Substitutions in a nanobody against a Lysobacter LprI-like protein

The target is the lysozyme inhibitor LprI-like N-terminal domain-containing protein from Lysobacter.

Target sequence: MTRPSYDHCLEQTEGVTPAIQECVDTEYEYQDKRLNDAYKALLTKLPQERHDGLREQQRAWIKKRDADCDTGPEPGQGQTLEANACLVDMTAARAGELEAMLAGA

Starting nanobody, numbered sequentially along the chain: DVQLVESGGGLVQPGGSLRLSCAASGRTYNIYAIGWFRQAPGKAREFVVAISRSGYTYDAVSLEGRFTISRDNAKNTVYLQINSLRPEDTAVYYCASSPDKKAPSVEYEDQFKYWGQGTLVTVSS

Predicted complex (target, then binder):
Amino acid sequence: MTRPSYDHCLEQTEGVTPAIQECVDTEYEYQDKRLNDAYKALLTKLPQERHDGLREQQRAWIKKRDADCDTGPEPGQGQTLEANACLVDMTAARAGELEAMLAGA
Amino acid sequence: DVQLVESGGGLVQPGGSLRLSCAASGRTYNIYAIGWFRQAPGKAREFVVAISRSGYTYDAVSLEGRFTISRDNAKNTVYLQINSLRPEDTAVYYCASSPDKKAPSVEYEDQFKYWGQGTLVTVSS
């Protein structure tokens, strides 16, 4: 789940592309940190024999995210913004999944 | 394009320390993260540490915090401090950079686009 501050940032841009990109960049950095903190905590808590499975799941998720958010060749500005927002949304969702796994561990 | 040049490798004794440097040039504003991987003879290349544009650090759980990454933005240079060196740390150390916004987990080498030539670290008595 993305932060309310992300929605607030987007509302203040009034559709100006560089301002939108800054909001997206800021939220992506937060969600990426959140995801990797949860992933690292899971590796610490899970027994060693579970680590390879988790790594494989994460690698598969990265490939799926990159494919789902792919712009294809020669994207325009709008397509680039959509792809970057897609990366934010998928990273936030995966962070939540990993946090739920951590809570159940 | 981004160019990465590692330096600082060499021969050290067990228990010693070493500082590696990675100088970045070219289109450095397109980098999300710069990190270090290493490859020991006969082994797969493995993640060591990385640092993002915002300063967040990523480190491999298996290395138990003996590896510290830092950056000097004025010099476009990232440093790897290796402490309490062990013979198993013997490897070629590679600097690598990930493109902007493609790598939520920088532990995976396929998320890195530009790579340096590597610098050899040998730990022996």

All structures and binding outcomes here are computed, and none has been tested experimentally.

1. Q: Binder Tyr56, in CDR2, rests against target Lys33 and Asp37 and hydrogen-bonds to the latter. What is the impact of Y56K on binding strength? A: Predicted binding strength decreases, so the starting design remains the parent sequence, the best so far and the basis for the next step. The variant cannot be placed reliably, but losing the ring and putting a positive charge near target Lys33 could both hurt.

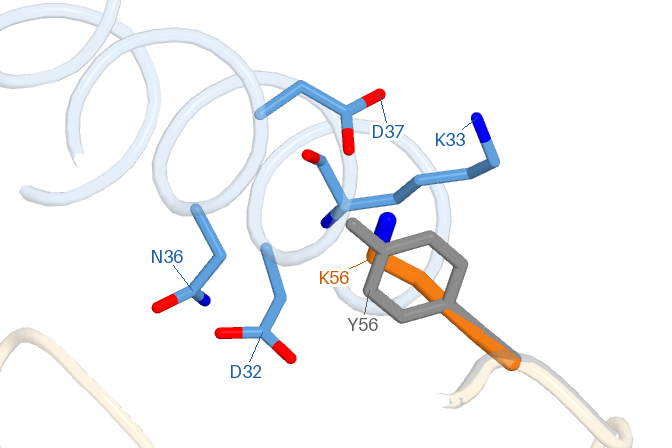
Y56K laid onto the parent's pose, with the old side chain gray, the new one orange, and target Asp32, Lys33, Asn36 and Asp37 blue. Here and below, any dashes link polar atoms that lie close in one sampled model; the text goes by what most predictions agree on, which may be fewer bonds.

2. Q: In CDR3, binder Pro104 touches target Trp61, Ile62 and Arg65, while its backbone and binder Ser105 hydrogen-bond to target Asn36. Would swapping in P104S+S105I be an upgrade? A: Yes, a large predicted upgrade, and this becomes the parent sequence. Ser104 and the Ile105 backbone both hydrogen-bond to target Asp32, and Ile105 lies against target Asn36. The loop may now fit the carboxylate better, though neither substitution can be credited alone.

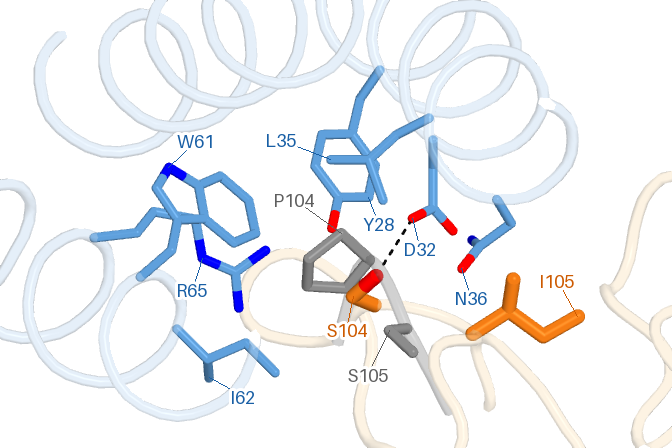
P104S+S105I with target Asp32, Asn36, Trp61, Ile62 and Arg65.

3. Q: Binder Tyr108, in CDR3, lies against target Arg55, Gln58, Arg59 and Ile62, and hydrogen-bonds to the target's Tyr39 and Arg55 backbone. Is Y108F worth pursuing? A: Not for binding, which is predicted to be about unchanged, so the parent sequence stays. Phenylalanine loses both hydrogen bonds but keeps the packing, suggesting that the ring matters more than the hydroxyl.

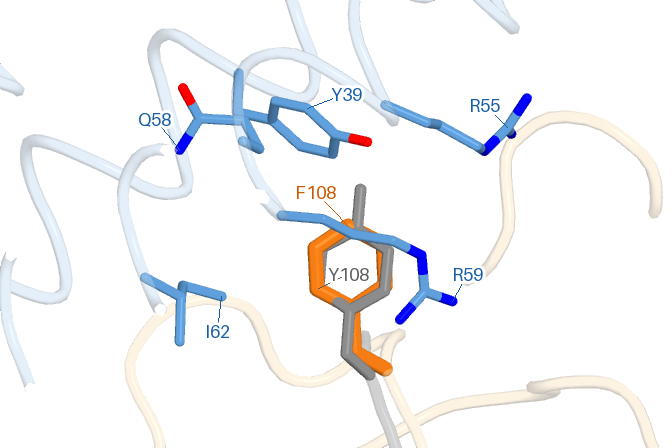
Y108F among target Tyr39, Arg55, Gln58, Arg59 and Ile62.

4. Q: Binder Arg53, in CDR2, forms a salt bridge with target Glu29. How does R53S affect binding strength? A: Modeled binding strength decreases. Serine hydrogen-bonds to Glu29, and binder Ile105 loses contact with target Asn36. A short, neutral side chain probably serves this acidic spot less well than a positive one.

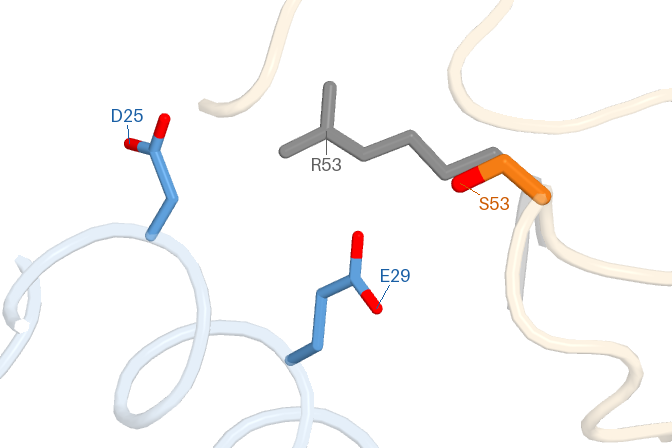
R53S near target Asp25 and Glu29.

5. Q: Binder Ser104 hydrogen-bonds to target Asp32. Suppose someone swaps in S104N: is that an upgrade? A: No, a predicted downgrade. Asparagine loses that bond and only grazes its surroundings, while binder Tyr56 leaves target Asp37. The larger amide may be unable to reproduce the geometry of serine's hydroxyl.

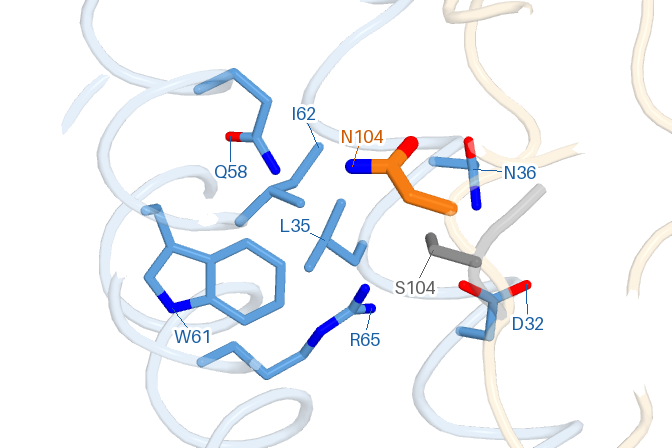
S104N with target Asp32, Asn36, Trp61 and Ile62.

6. Q: Binder Tyr58, in CDR2, contacts target Asn36 and Lys40. Binder Glu107, in CDR3, touches target Tyr39 and pairs with target Arg55. Is Y58S+E107R worth pursuing? A: No, it is predicted to bind far worse. No dependable arrangement emerges. Removing a ring and reversing the charge facing Arg55 are both plausible causes.

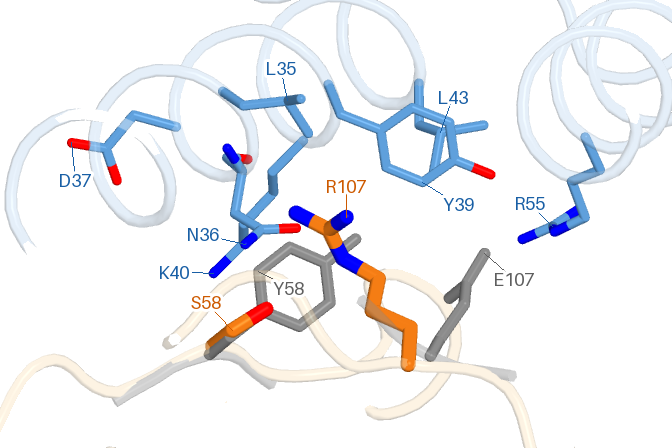
Y58S+E107R laid onto the parent's pose, with target Asn36, Tyr39, Lys40 and Arg55.

7. Q: The backbone of binder Ala103 hydrogen-bonds to target Tyr28, and binder Ser104 bonds to target Asp32. What does A103E+S104E do to binding strength? A: Computed binding strength falls sharply. The new contacts are uncertain, but two added carboxylates near Asp32 would likely repel it and crowd the loop.

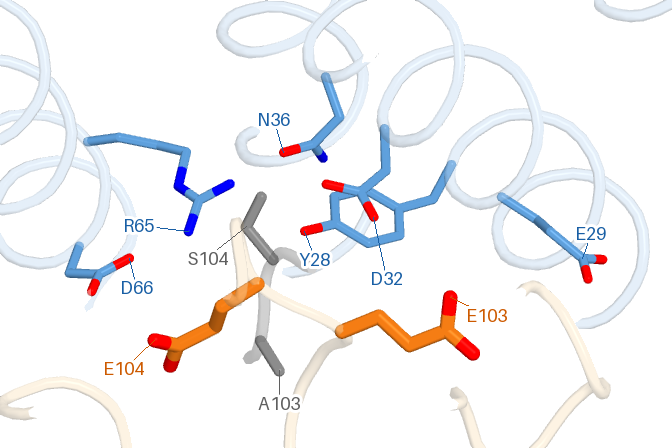
A103E+S104E with target Tyr28, Glu29, Asp32 and Arg65.

8. Q: Binder Tyr58 sits against target Asn36 and Lys40, and binder Ser104 bonds to target Asp32. Would Y58E+S104I be an upgrade? A: No, a large predicted downgrade. The model finds no convincing placement. Glutamate lacks tyrosine's flat surface and isoleucine lacks serine's hydroxyl, so either could be responsible.

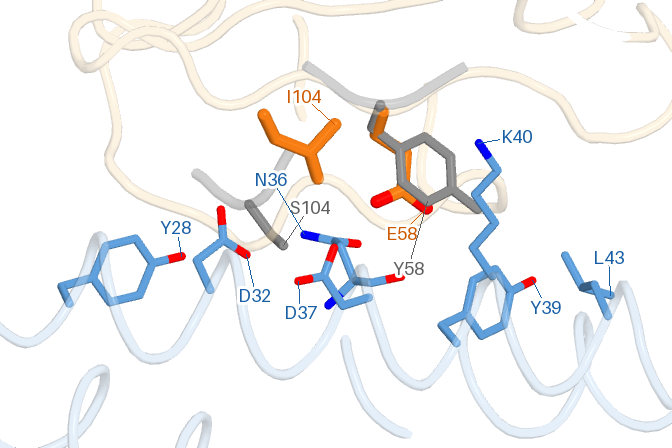
Y58E+S104I laid onto the parent's pose, with target Asp32, Asn36 and Lys40.

9. Q: Binder Tyr56 contacts target Lys33, Asn36 and Asp37, hydrogen-bonding to the last. Is Y56Q worth pursuing? A: No, it is expected to bind far worse. Glutamine still touches Lys33 and bonds to target Glu29, but binder Arg53 loses its salt bridge to Glu29 and binder Tyr58 leaves target Lys40. The ring may help hold CDR2 in position.

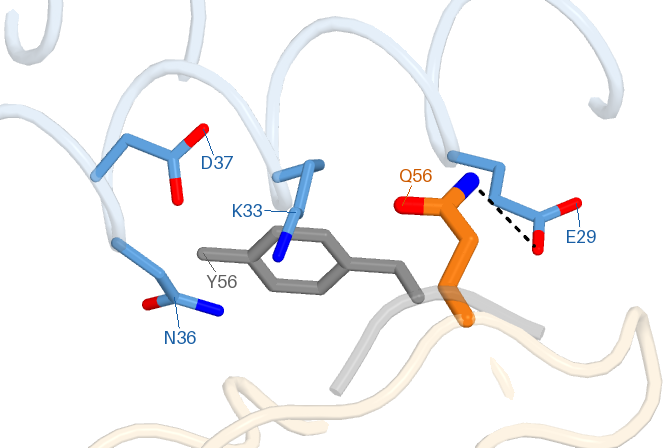
Y56Q with target Glu29, Lys33, Asn36 and Asp37.

10. Q: In CDR3, the backbone of binder Lys102 hydrogen-bonds to target Arg65, and binder Ser104 bonds to target Asp32. What is the impact of K102W+S104D? A: Predicted binding strength decreases greatly. With no trustworthy structure, the cause is a guess: aspartate may repel Asp32, and tryptophan may be too bulky.

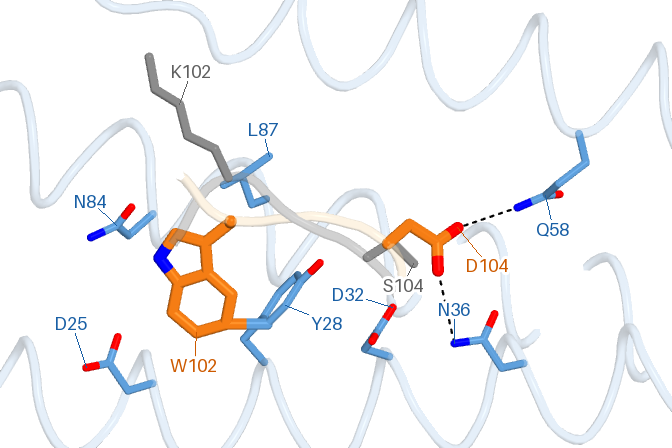
K102W+S104D with target Asp25, Tyr28, Asp32 and Leu87.

11. Q: Binder Ile105 touches target Asn36 and bonds through its backbone to target Asp32. Binder Tyr108 lies along target Arg55, Gln58, Arg59 and Ile62. Suppose someone swaps in I105K+Y108R: is that an upgrade? A: No, a modeled downgrade. Lys105 forms a salt bridge with target Asp32, and Arg108 forms one with target Asp66 but sits near the like charge of target Arg65. The binder shifts, and its Tyr32 loses target Tyr28 and Asp32. The new charge pairs apparently fail to repay that disruption.

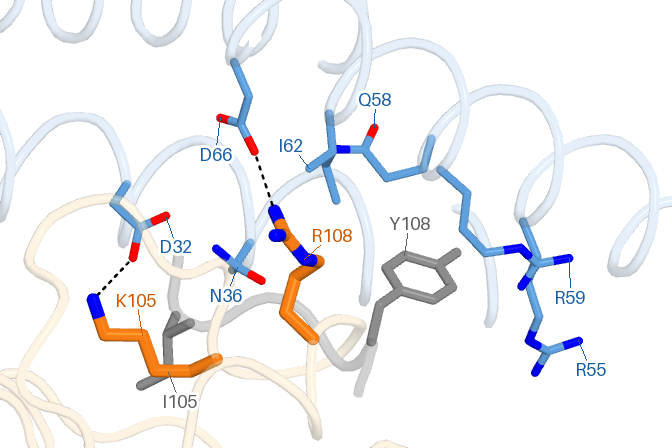
I105K+Y108R with target Asp32, Asn36, Ile62 and Asp66.

12. Q: Binder Ile105 meets target Asp32 and Asn36, while binder Glu107 touches target Tyr39 and pairs with target Arg55. Is I105Y+E107G worth pursuing? A: Not for binding; the prediction is about the same, and the parent sequence stays. Tyr105 rests on target Asn36 and Tyr39, its backbone now bonding to Asn36, while glycine gives up the salt bridge. Gains and losses may cancel.

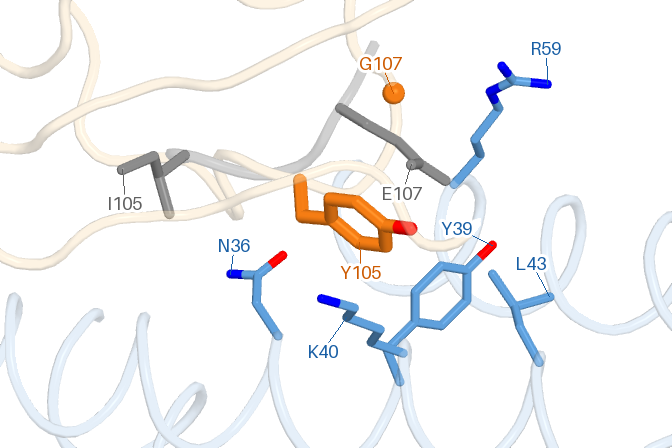
I105Y+E107G, with the old binder laid onto the new pose, near target Asn36, Tyr39 and Arg59.

13. Q: Binder Tyr58 contacts target Asn36 and Lys40, and binder Ile105 contacts target Asp32 and Asn36. How does Y58K+I105V affect binding strength? A: Expected binding strength drops steeply. The variant has no well-defined position on the target. Lysine may repel Lys40, and a lost Tyr58 ring is shared with steps 6 and 8, but valine could also contribute.

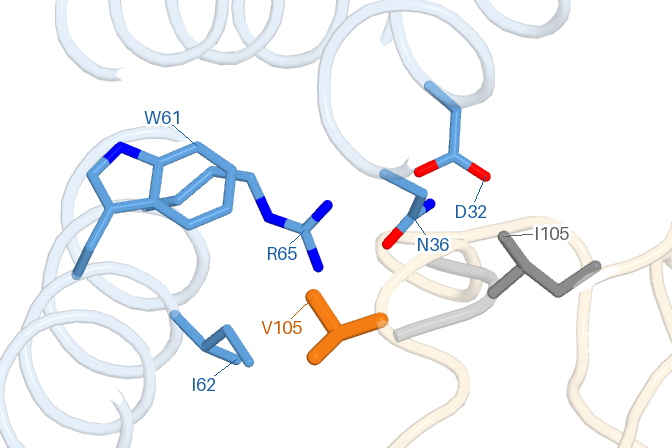
I105V laid onto the parent's pose, with target Asp32, Asn36 and Ile62.

14. Q: Binder Tyr56 lies across target Lys33, Asn36 and Asp37. Would swapping in Y56L be an upgrade? A: No, a predicted downgrade. Leucine touches target Glu29 and Lys33, while binder Tyr58 loses target Lys40. Hydrophobicity alone seems insufficient to replace tyrosine.

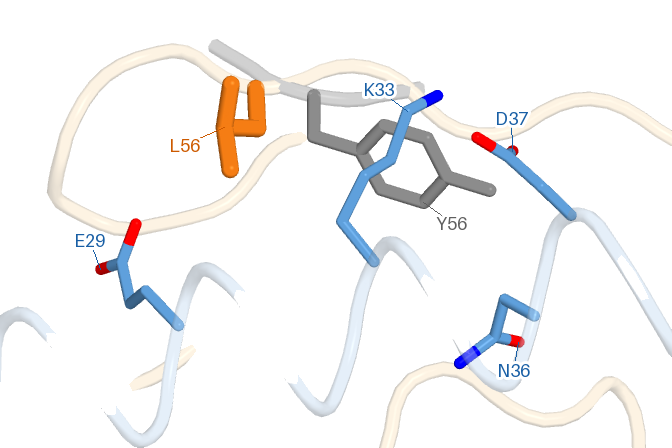
Y56L with target Glu29, Lys33, Asn36 and Asp37.

15. Q: Binder Ser54, in CDR2, only brushes target Glu29. Is S54L worth pursuing? A: Yes, it is predicted to bind better and becomes the parent sequence. Leucine settles against target Thr26 and Glu29, and both its backbone and binder Ser52 hydrogen-bond to Glu29. It probably covers helix surface that serine leaves unused. Binder Tyr56 moves onto target Glu29 and Tyr30 and gives up its bond to target Asp37, which therefore looks dispensable.

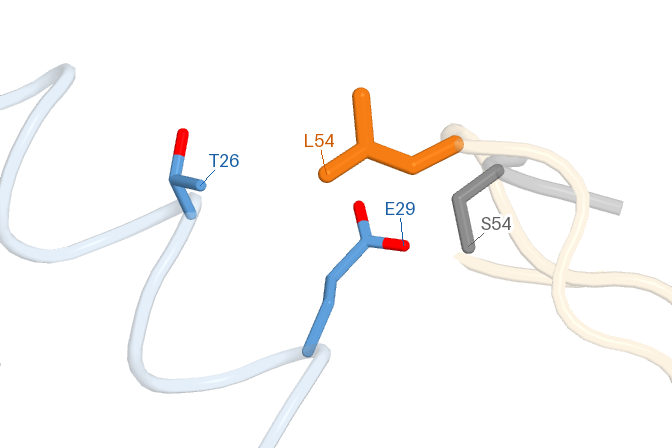
S54L beside target Thr26 and Glu29.

16. Q: Binder Tyr56 now touches target Glu29, Tyr30 and Lys33. Binder Lys101, in CDR3, pairs with target Asp25 and touches target Asn84. What is the impact of Y56S+K101R? A: Computed binding strength decreases. Arginine keeps lysine's contacts and adds target Gln21, but serine retains only Lys33. Binder Arg53 loses its salt bridge to Glu29, and binder Leu54 leaves target Thr26. The missing ring is the likelier cause, although this pair does not isolate it.

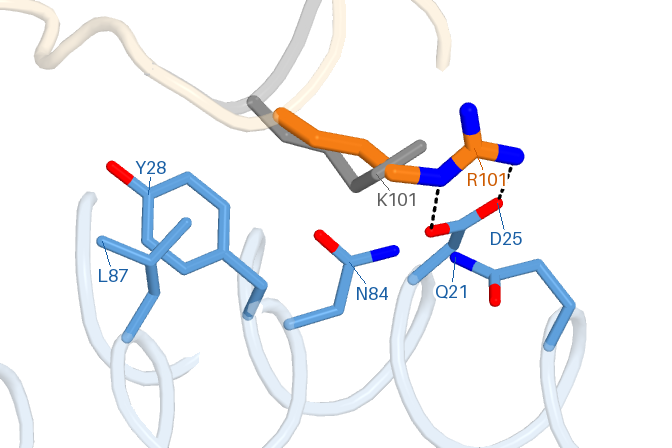
K101R with target Gln21, Asp25 and Asn84.

17. Q: Binder Tyr108 bonds to target Tyr39 and lies against target Gln58, Arg59 and Ile62. Binder Asp110, also in CDR3, has no consistent partner. Would Y108F+D110E be an upgrade? A: Yes, a predicted upgrade, and both enter the parent sequence. Phe108 keeps the packing and adds target Arg55, Glu110 forms a salt bridge with Arg59, and binder Glu107 now bonds to Tyr39. Since Y108F alone is about neutral in step 3, glutamate's longer reach probably helps, though that comparison uses an earlier parent.

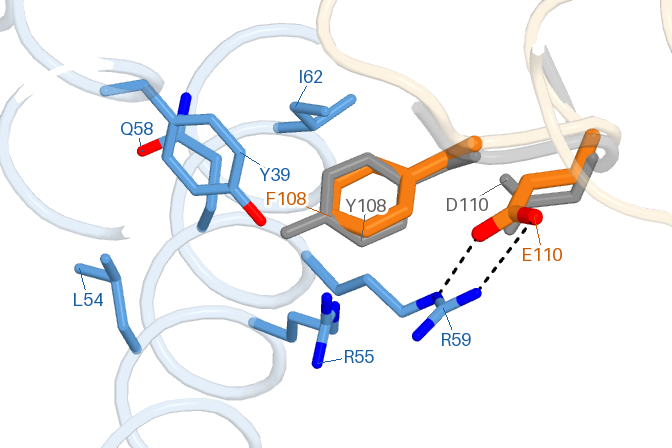
Y108F+D110E with target Tyr39, Arg55, Gln58, Arg59 and Ile62.

18. Q: Binder Tyr56 spans target Glu29, Tyr30 and Lys33. Is Y56V worth pursuing? A: No, it is modeled to bind worse. Valine reaches only Lys33, and binder Arg53 trades salt bridges with target Glu22 and Glu29 for one with target Asp25. A short, branched side chain probably cannot cover the same surface as the ring.

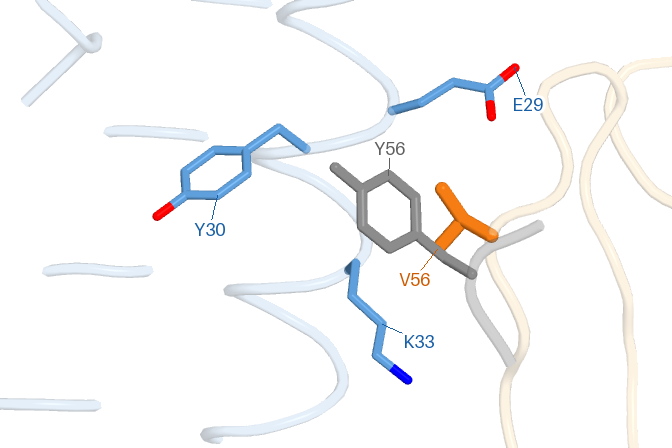
Y56V with target Glu29, Tyr30 and Lys33.

19. Q: Binder Tyr58 touches target Lys33 and Asn36, and binder Val106, in CDR3, touches target Asn36 and Tyr39. What does Y58D+V106H do to binding strength? A: Predicted binding strength decreases. Asp58 pairs with target Lys40 and His106 hydrogen-bonds to Asn36. These polar contacts seem worth less than the packing they replace, though the two effects cannot be separated.

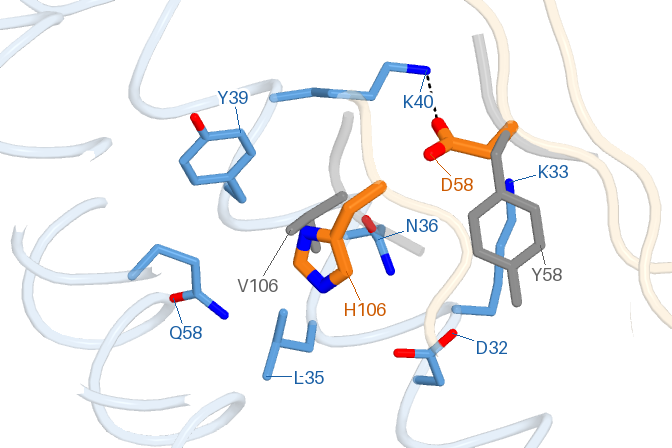
Y58D+V106H with target Lys33, Asn36, Tyr39 and Lys40.

The best design overall comes from step 17. It carries S54L+P104S+S105I+Y108F+D110E and is predicted to bind far better than the start, with a confidently modeled interface.

Final sequence: DVQLVESGGGLVQPGGSLRLSCAASGRTYNIYAIGWFRQAPGKAREFVVAISRLGYTYDAVSLEGRFTISRDNAKNTVYLQINSLRPEDTAVYYCASSPDKKASIVEFEEQFKYWGQGTLVTVSS

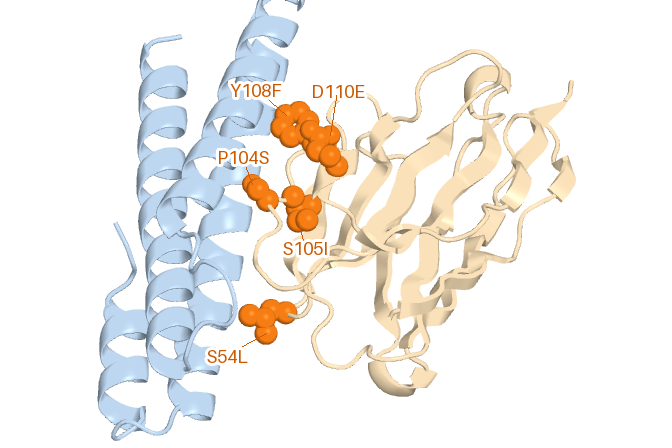
The final complex, with the target pale blue, the binder pale orange and side chains that differ from the start as orange spheres.

In CDR2, the predictions favor broad side chains lying along the target helix from Thr26 to Asn36. Binder position 54 benefits from leucine, and position 56 prefers tyrosine to every replacement tried. Tyrosine also looks preferable at binder position 58, although it is changed only in pairs. Beside these, binder Arg53 supplies a positive charge for target Glu22 and Glu29.

In CDR3, they favor a small hydrogen-bonding serine at binder position 104, paired with isoleucine at 105, whose backbone also engages target Asp32. Binder position 108 suits an aromatic ring, with or without a hydroxyl, against target Arg55, Gln58, Arg59 and Ile62. Binder position 110 appears to suit an acid long enough to reach Arg59.

The predictions argue against larger or acidic residues at binder position 104, and against exchanging the interface rings for small or charged side chains, even when the exchange creates a new salt bridge.